Scientist: The target is bacterial holo-[acyl-carrier-protein] synthase, which attaches a phosphopantetheine arm to acyl carrier protein.

Its sequence is: MIYGIGTDIVEVSRIEHSLAQFGEAFARRILNVQEWQTYASSKTQARFLAKRFAAKEAFAKALGTGLRAPVTFQNIAITHDELGKPVLALEPELQTLLDNKAIRFQHLSISDEKALATAFVILEC

The starting design, a helical minibinder of 77 residues, is: SFEIDRKLFLAFLILNVDSYLKISSDKEKIAKIAEKISKDYMEEFKEDLPDEKKNNKEYLDKMLSKALTDLKEYIKQ

In silico complex, binder last:
């Protein structure tokens, strides 16, 4: 049974602008600690951040709470499975929230173009 | 500094609000959503500030008020 659906669209140029203006401080507010090493070595850092921002926003919309503790950027990591598919990895505090709502499965899809990143999240009971 | 904190906070608010602006022309409704978004995100944003700022209600209220003024002007464009 579907608990919720969320989507988000992010302009890469807005990420580029904020990254140029605020540097590392901007990125650290978007990224979980697990994501930092991959981000730091990425050749396309703005697109990396745009995808992560879109995915985490889509998750918060699917859950219906918005971004407020424990639903935070830092409590969400985007990892990849053996086939390279993006998957959500949630910190224990956030996983407990989902367990209390009887949410058992999370599905994530991310797409990007030069100008845009988009993400789509489905949460299932 | 206060201005750096405020501008960073506003940058995230604009990122959040832009997705609503892409799908709706009802700017008054978006402005109300933006107020809720701003208050909710301040609770998350403050956790990464140094303790002297995070625990300073006056500092946070001023930052929220100024950022929200700018955000509402952005929405009107």
């Amino acid at each position: 049974m579907i608990y919720g659906i969320g989507t988000d669209i992010v302009e890469v140029s807005r990420i580029e602008h904020s990254l140029a203006q605020f540097g590392e401080a901007f990125a650290r507010r978007i990224l979980n600690v697990q994501e930092w090493q991959t981000y730091a070595s990425s050749k396309t850092q703005a697109r990396f951040l745009a995808k992560r921002f879109a995915a985490k926003e889509a998750f918060a919309k699917a859950l219906g709470t918005g971004l407020r503790a424990p639903v935070t950027f830092q409590n969400i990591a985007i990892t990849h499975d053996e086939l390279g598919k993006p998957v959500l990895a949630l910190e224990p505090e956030l996983q407990t929230l989902l367990d209390n709502k009887a949410i058992r499965f999370q599905h994530l899809s991310i797409s990007d173009e030069k100008a845009l990143a988009t993400a789509f999240v489905i949460l299932e009971c | 500094s206060f201005e750096i904190d405020r501008k960073l906070f506003l940058a995230f608010l604009i990122l959040n609000v832009d997705s609503y602006l892409k799908i709706s022309s009802d700017k008054e409704k978006i402005a109300k959503i933006a107020e809720k978004i701003s208050k909710d995100y301040m609770e998350e944003f403050k956790e990464d500030l140094p303790d002297e700022k995070k625990n300073n209600k006056e500092y946070l209220d001023k930052m929220l008020s100024k950022a929200l003024t700018d955000l509402k002007e952005y929405i009107k464009q």

Where does it sit?

Colleague: On a mostly helical site, where target I15, F22, F26, I30, F53 and F73 form a hydrophobic patch bordered by charged residues, including R14, R29, E57 and K61. Binder helix 1 covers the patch with L8, F12 and L15, while helix 2 reaches target R29, R68 and T72. All structures and binding outcomes here are computational estimates, not measurements.

Scientist: Call the best design so far the parent. What does F12I/K57P/K76L do to it?

Colleague: It is predicted to be tolerated, with no real change, so the parent stays. The smaller I12 keeps target F26, R29 and F73 but loses I30 and F53. Binder Y41 gains contact with target F73, while binder K22 loses its salt bridge to target E11. Neither helix 4 position steadily contacts the target.

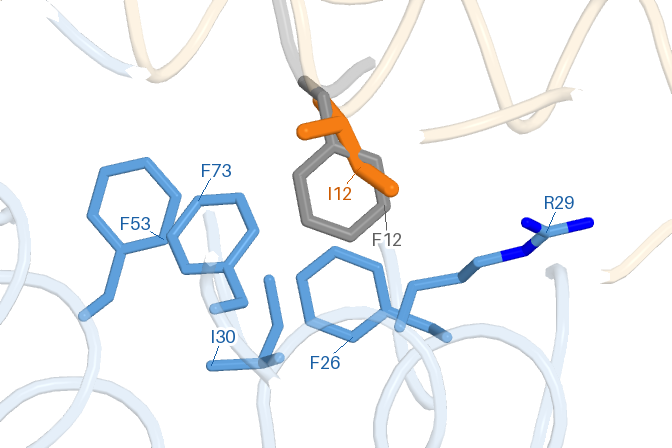
F12I is shown near target F26, R29, I30, F53 and F73, with the old side chain gray, the new one orange and target residues blue. Throughout, dashed lines are the polar contacts of just the one model drawn; some don't hold up in repeat predictions, and the text doesn't count them.

Scientist: And F12I/Y20P/K57P?

Colleague: That is predicted to be severely damaging, and no reliable complex emerges. Since F12I and K57P are tolerated in the previous design, suspicion falls on Y20P. Binder Y20 only grazes target K61, but proline lacks a backbone hydrogen bond donor and probably disrupts helix 1.

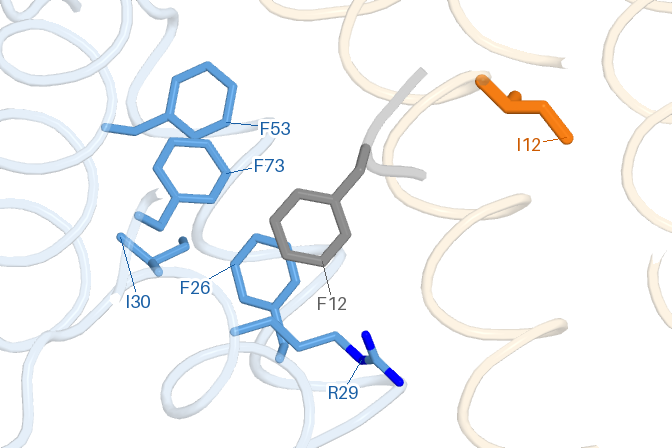
F12I is overlaid on the parent's pose beside target F26, R29, I30, F53 and F73.

Scientist: What about F12Y/L15S/F45S?

Colleague: It is expected to reduce affinity greatly, leaving the binder's position uncertain. In the parent, F12 and L15 cover target F26 and F53, and helix 2's F45 rests against target R29. Adding hydroxyls and shrinking two side chains plausibly spoils that packing.

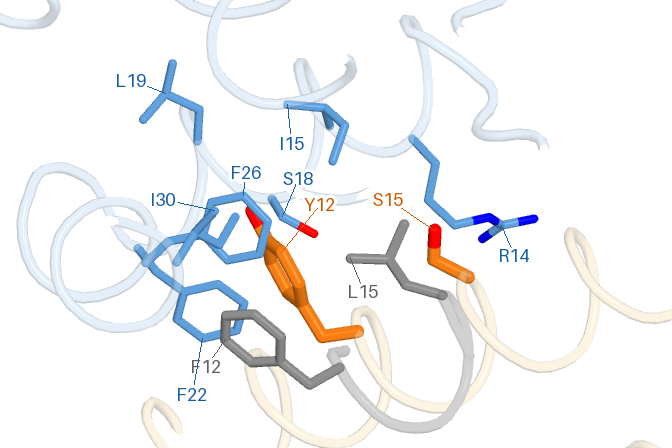
F12Y and L15S appear on the parent's pose near target R14, I15, F22, F26 and I30.

Scientist: How does L8H/L15Q/Y74K fare?

Colleague: It is expected to be a much weaker binder, with no dependable placement. Both leucines originally meet target F26, so polar replacements may be costly to bury. Helix 4 also gives up the tyrosine that hydrogen bonds to target R14.

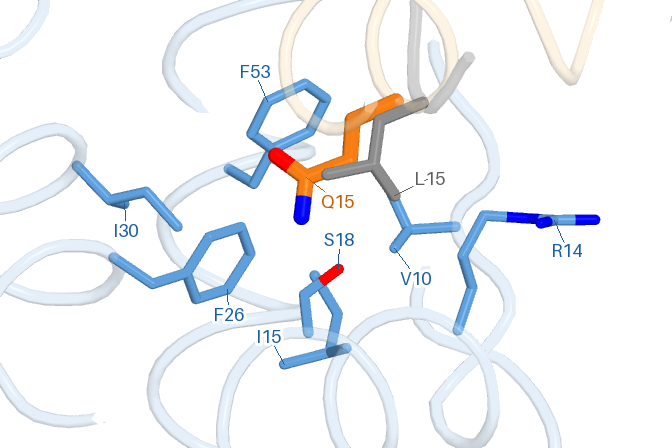
L15Q is superimposed on the parent's pose among target R14, I15, F26 and F53.

Scientist: And L15E/K36H/Y41I?

Colleague: This is predicted to be very harmful, and its arrangement is unresolved. Binder K36 has no steady contact and Y41 only marginal ones, which points toward L15E putting a charge against target I15, F26 and F53. All three polar replacements of L15 accompany large losses, though none occurs alone.

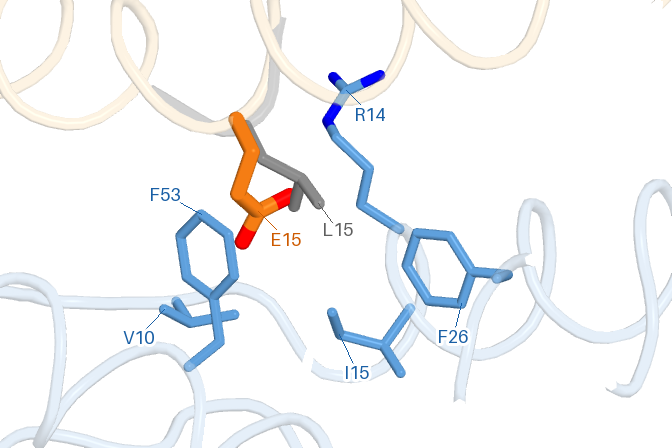
L15E is laid onto the parent's pose beside target V10, R14, I15, F26 and F53.

Scientist: What happens with A11N/I14V/F45A?

Colleague: It is predicted to weaken binding. On helix 1, N11 gains a hydrogen bond to target S18, but V14 hardly reaches target R14. A45 largely lets go of target R29, and binder F12 loses target F26, I30 and F53. The new bond apparently cannot repay the lost packing.

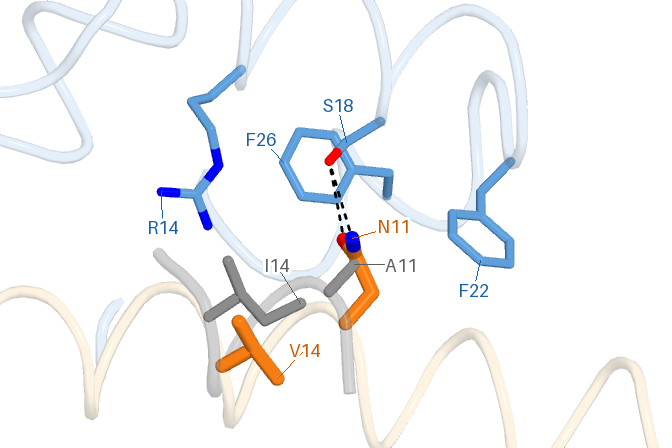
A11N and I14V are shown with target R14, S18, F22 and F26.

Scientist: How about L8R/D40E/F45Y?

Colleague: Those substitutions are expected to reduce affinity sharply, and no trustworthy structure results. Binder L8 normally lies against target F22, F26 and R29, so arginine would bring positive charge beside aromatic rings and another arginine. The helix 2 changes may also disturb contacts with target R68 and R29.

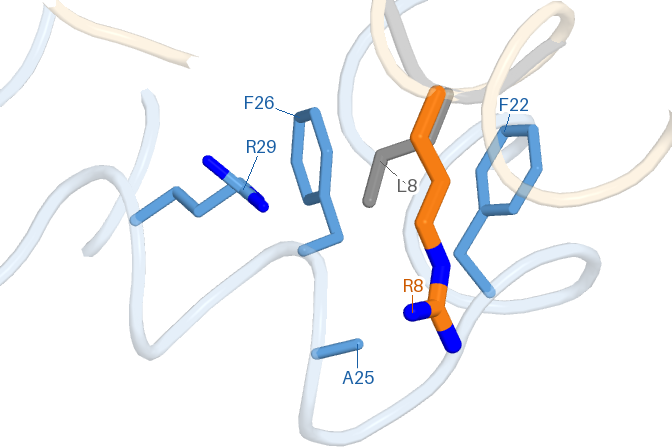
L8R is placed on the parent's pose near target F22, A25, F26 and R29.

Scientist: And A11L/I14F/L49I?

Colleague: It is predicted to be highly damaging, with no settled binding mode. Binder A11 sits close to target S18 and F22, and I14 against target R14, so larger side chains might crowd helix 1. Asparagine does fit at position 11, however, so this is tentative. The binder's loop residue L49 only brushes target R29.

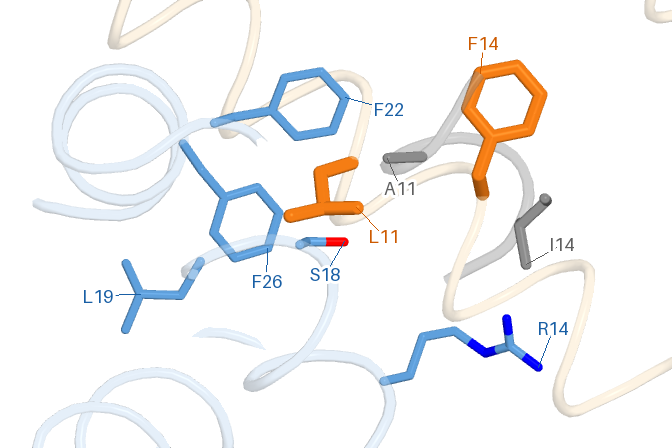
A11L and I14F are overlaid on the parent's pose by target R14, S18, F22 and F26.

Scientist: What does L8I/D40Q/F45Y do?

Colleague: It is predicted to weaken binding greatly, and the complex cannot be modelled reliably. Isoleucine branches nearer the backbone than leucine and may fit target F22 and F26 poorly. Yet this design shares F45Y and the loss of D40 with the L8R design, so the cause stays open.

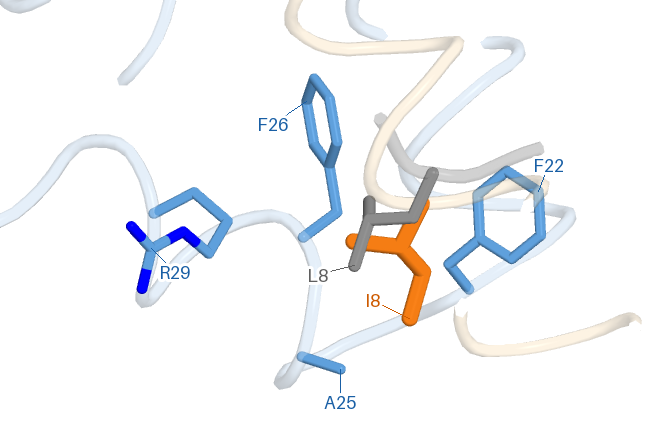
L8I is shown beside target F22, A25, F26 and R29.

Scientist: And K22R/D40N/D48G?

Colleague: This is expected to enhance affinity, and it becomes the parent. On helix 1, R22 keeps the contact with target I9 and the salt bridge to E11. On helix 2, N40 gives up the salt bridge to target R68, and G48 trades one with target R29 for a backbone hydrogen bond. Those two bridges seem dispensable, but the contacts don't clearly explain the gain.

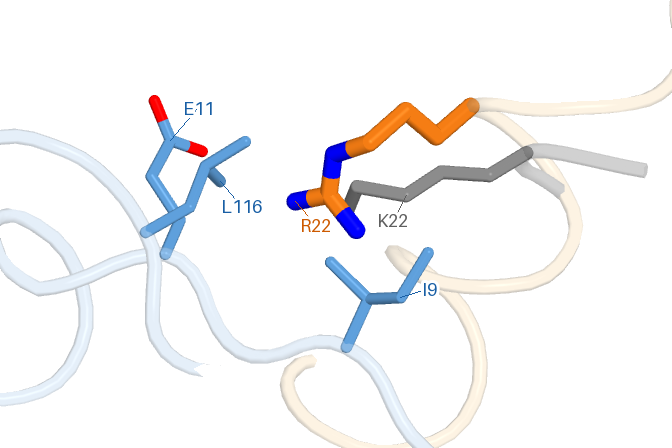
K22R is drawn with target I9, E11 and L116.

Scientist: What about F12I/I14K/D70E?

Colleague: It is expected to be a much stronger binder, and all three substitutions carry forward. I12 loses target F53 but holds F26, R29, I30 and F73. Binder L8 and Y41 gain target A25 and F73 respectively, and binder R22 switches its salt bridge to target D8. K14 only skims target R14, and E70 on helix 4 has no steady contact. Since the first F12I design shows no gain, the benefit probably depends on the accompanying substitutions or the changed parent.

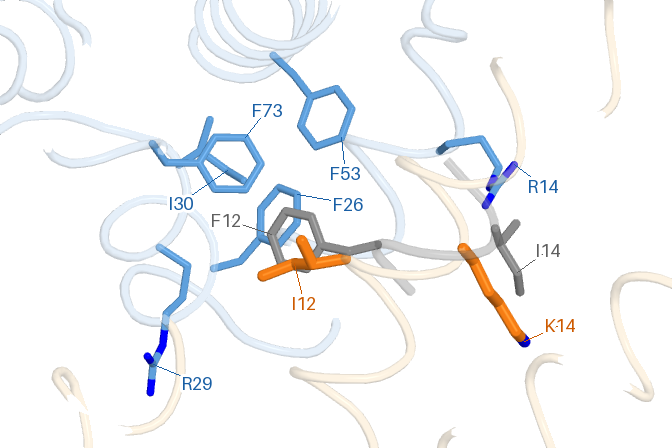
F12I and I14K appear with target R14, F26, R29, I30, F53 and F73.

Scientist: How does K7E/S38A/K54R compare?

Colleague: It is predicted to be harmless but no improvement, so it is not kept. E7 on helix 1 still lies against target F22 and adds a hydrogen bond to Q21, perhaps worth little where water competes. Binder positions 38 and 54 make no lasting target contact.

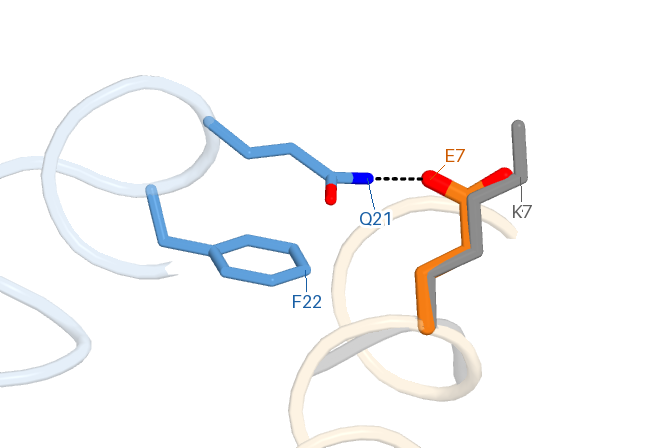
K7E is shown next to target Q21 and F22.

Scientist: And I4F/N16Q/M63I?

Colleague: That is predicted to be advantageous, making it the new parent. Near the start of helix 1, I4 scarcely meets target F22, whereas F4 lies against both F22 and A25. Q16 exchanges a hydrogen bond to target E57 for contact with L67, and helix 4's position 63 stays off the interface. Broader hydrophobic coverage is a plausible reason, though no substitution is isolated.

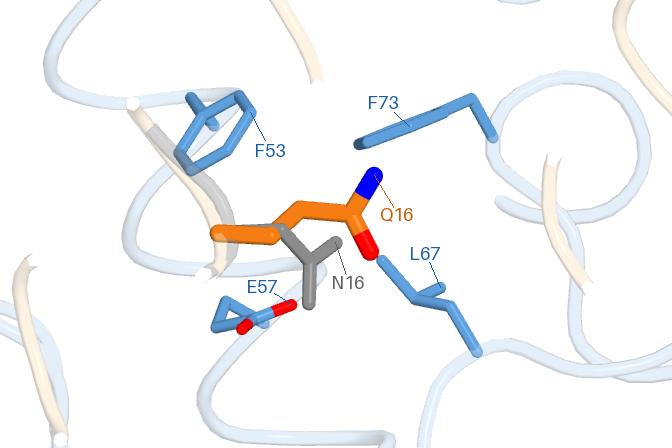
N16Q is drawn among target F53, E57, L67 and F73.

Scientist: What happens with S19Q/Y41H/L49I?

Colleague: It is predicted to be very harmful. Q19 on helix 1 keeps the hydrogen bond to target K61 and adds one to E57. But H41 loses target F73, binder I12 loses target I30 and F73, and position 49 remains marginal. Again, extra hydrogen bonding seems a poor exchange for hydrophobic packing.

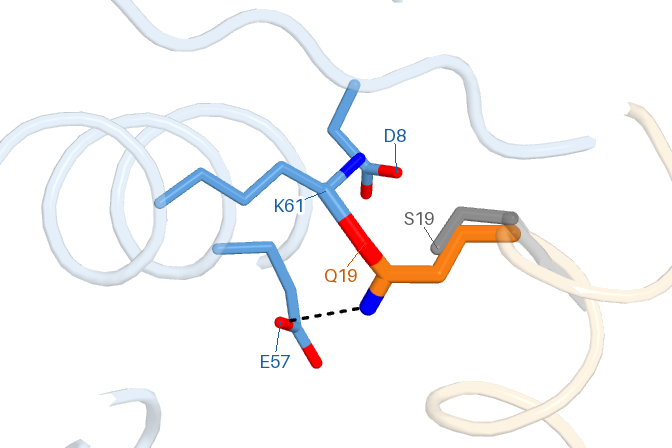
S19Q appears beside target D8, E57 and K61.

Scientist: And I12L/Y41M/E44V?

Colleague: This design is expected to reduce affinity. All three positions lose target F73, and L12 also loses target I30. On helix 2, valine keeps contact with target T72 but cannot replace glutamate's hydrogen bonds to the backbone of target F73 and Q74. The hold on that region probably loosens.

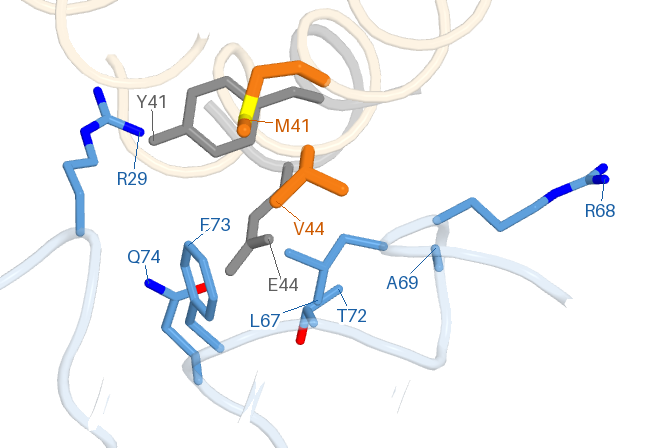
E44V and Y41M are shown near target R29, L67, T72, F73 and Q74.

Scientist: How about L8T/K14R/F45W?

Colleague: It is expected to be a far weaker binder. W45 preserves the contacts with target R29, and binder position 14 remains peripheral. The shorter, more polar T8 loses target A25 and hardly reaches F22, F26 and R29, making it the likeliest cause. Binder L15 also loses target R14.

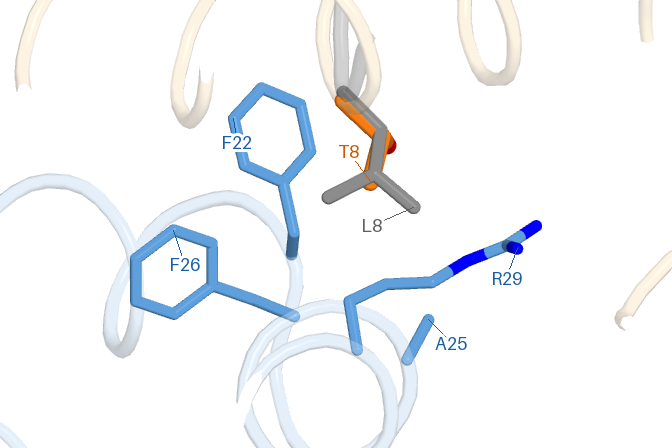
L8T is drawn with target F22, A25, F26 and R29.

Scientist: And K14I/Q16M/I63V?

Colleague: It is predicted to weaken binding substantially. M16 lies against charged target E57 instead of L67, the binder shifts, and its I12 loses target I30 and F73. Binder position 14 still only grazes target R14, and 63 has no steady contact. The shift may explain the loss, but its trigger is unclear.

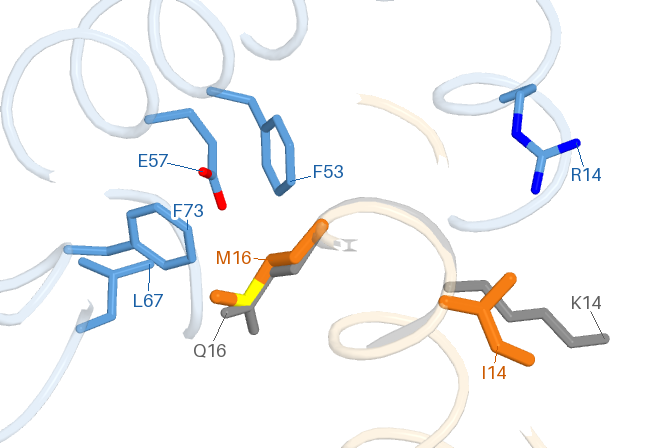
Q16M and K14I appear with target R14, F53, E57, L67 and F73.

Scientist: Which design is best overall?

Colleague: The one carrying I4F/F12I/I14K/N16Q/K22R/D40N/D48G/M63I/D70E. It is expected to be a much stronger binder than the start, and its interface is modelled with confidence.

Its sequence is: SFEFDRKLFLAILKLQVDSYLRISSDKEKIAKIAEKISKNYMEEFKEGLPDEKKNNKEYLDKILSKALTELKEYIKQ

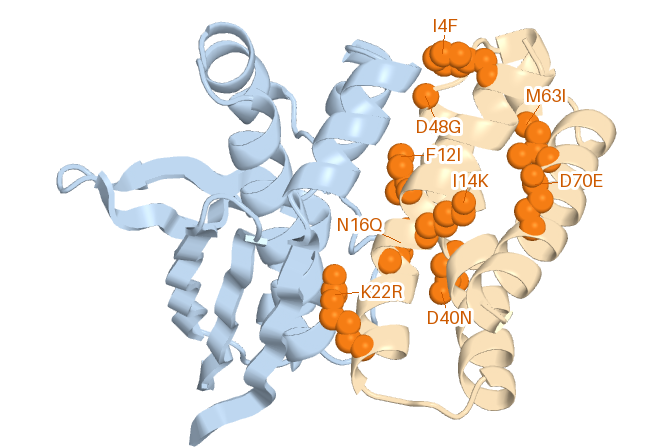
The final complex shows the target in pale blue and the binder in pale orange, with side chains that differ from the start as orange spheres.

Scientist: So what does this target want from a binder?

Colleague: The predictions favor a closely fitted hydrophobic face on helix 1. Binder F4 and L8 cover target F22 and A25, with a small A11 alongside. Binder I12 meets target F26, I30 and F73, and L15 meets target I15, F26 and F53. On helix 2, they favor aromatic Y41 against target F73, glutamate at 44 for the nearby target backbone, and F45 with G48 at target R29.

Polar side chains suit the rim: binder D18 and Y74 engage target R14, S19 bonds to target K61, Q16 rests on target L67, and R22 ends up bonding to the backbone of target I9. Lysine at binder position 14 accompanies the best designs, though its contacts don't say why.

Because the substitutions come in groups, individual preferences are inferences. Still, the predictions argue against polar residues at binder positions 8 and 15, proline within helix 1, added bulk at 11 and 14 together, and new hydrogen bonds gained at the expense of packing around target I30 and F73.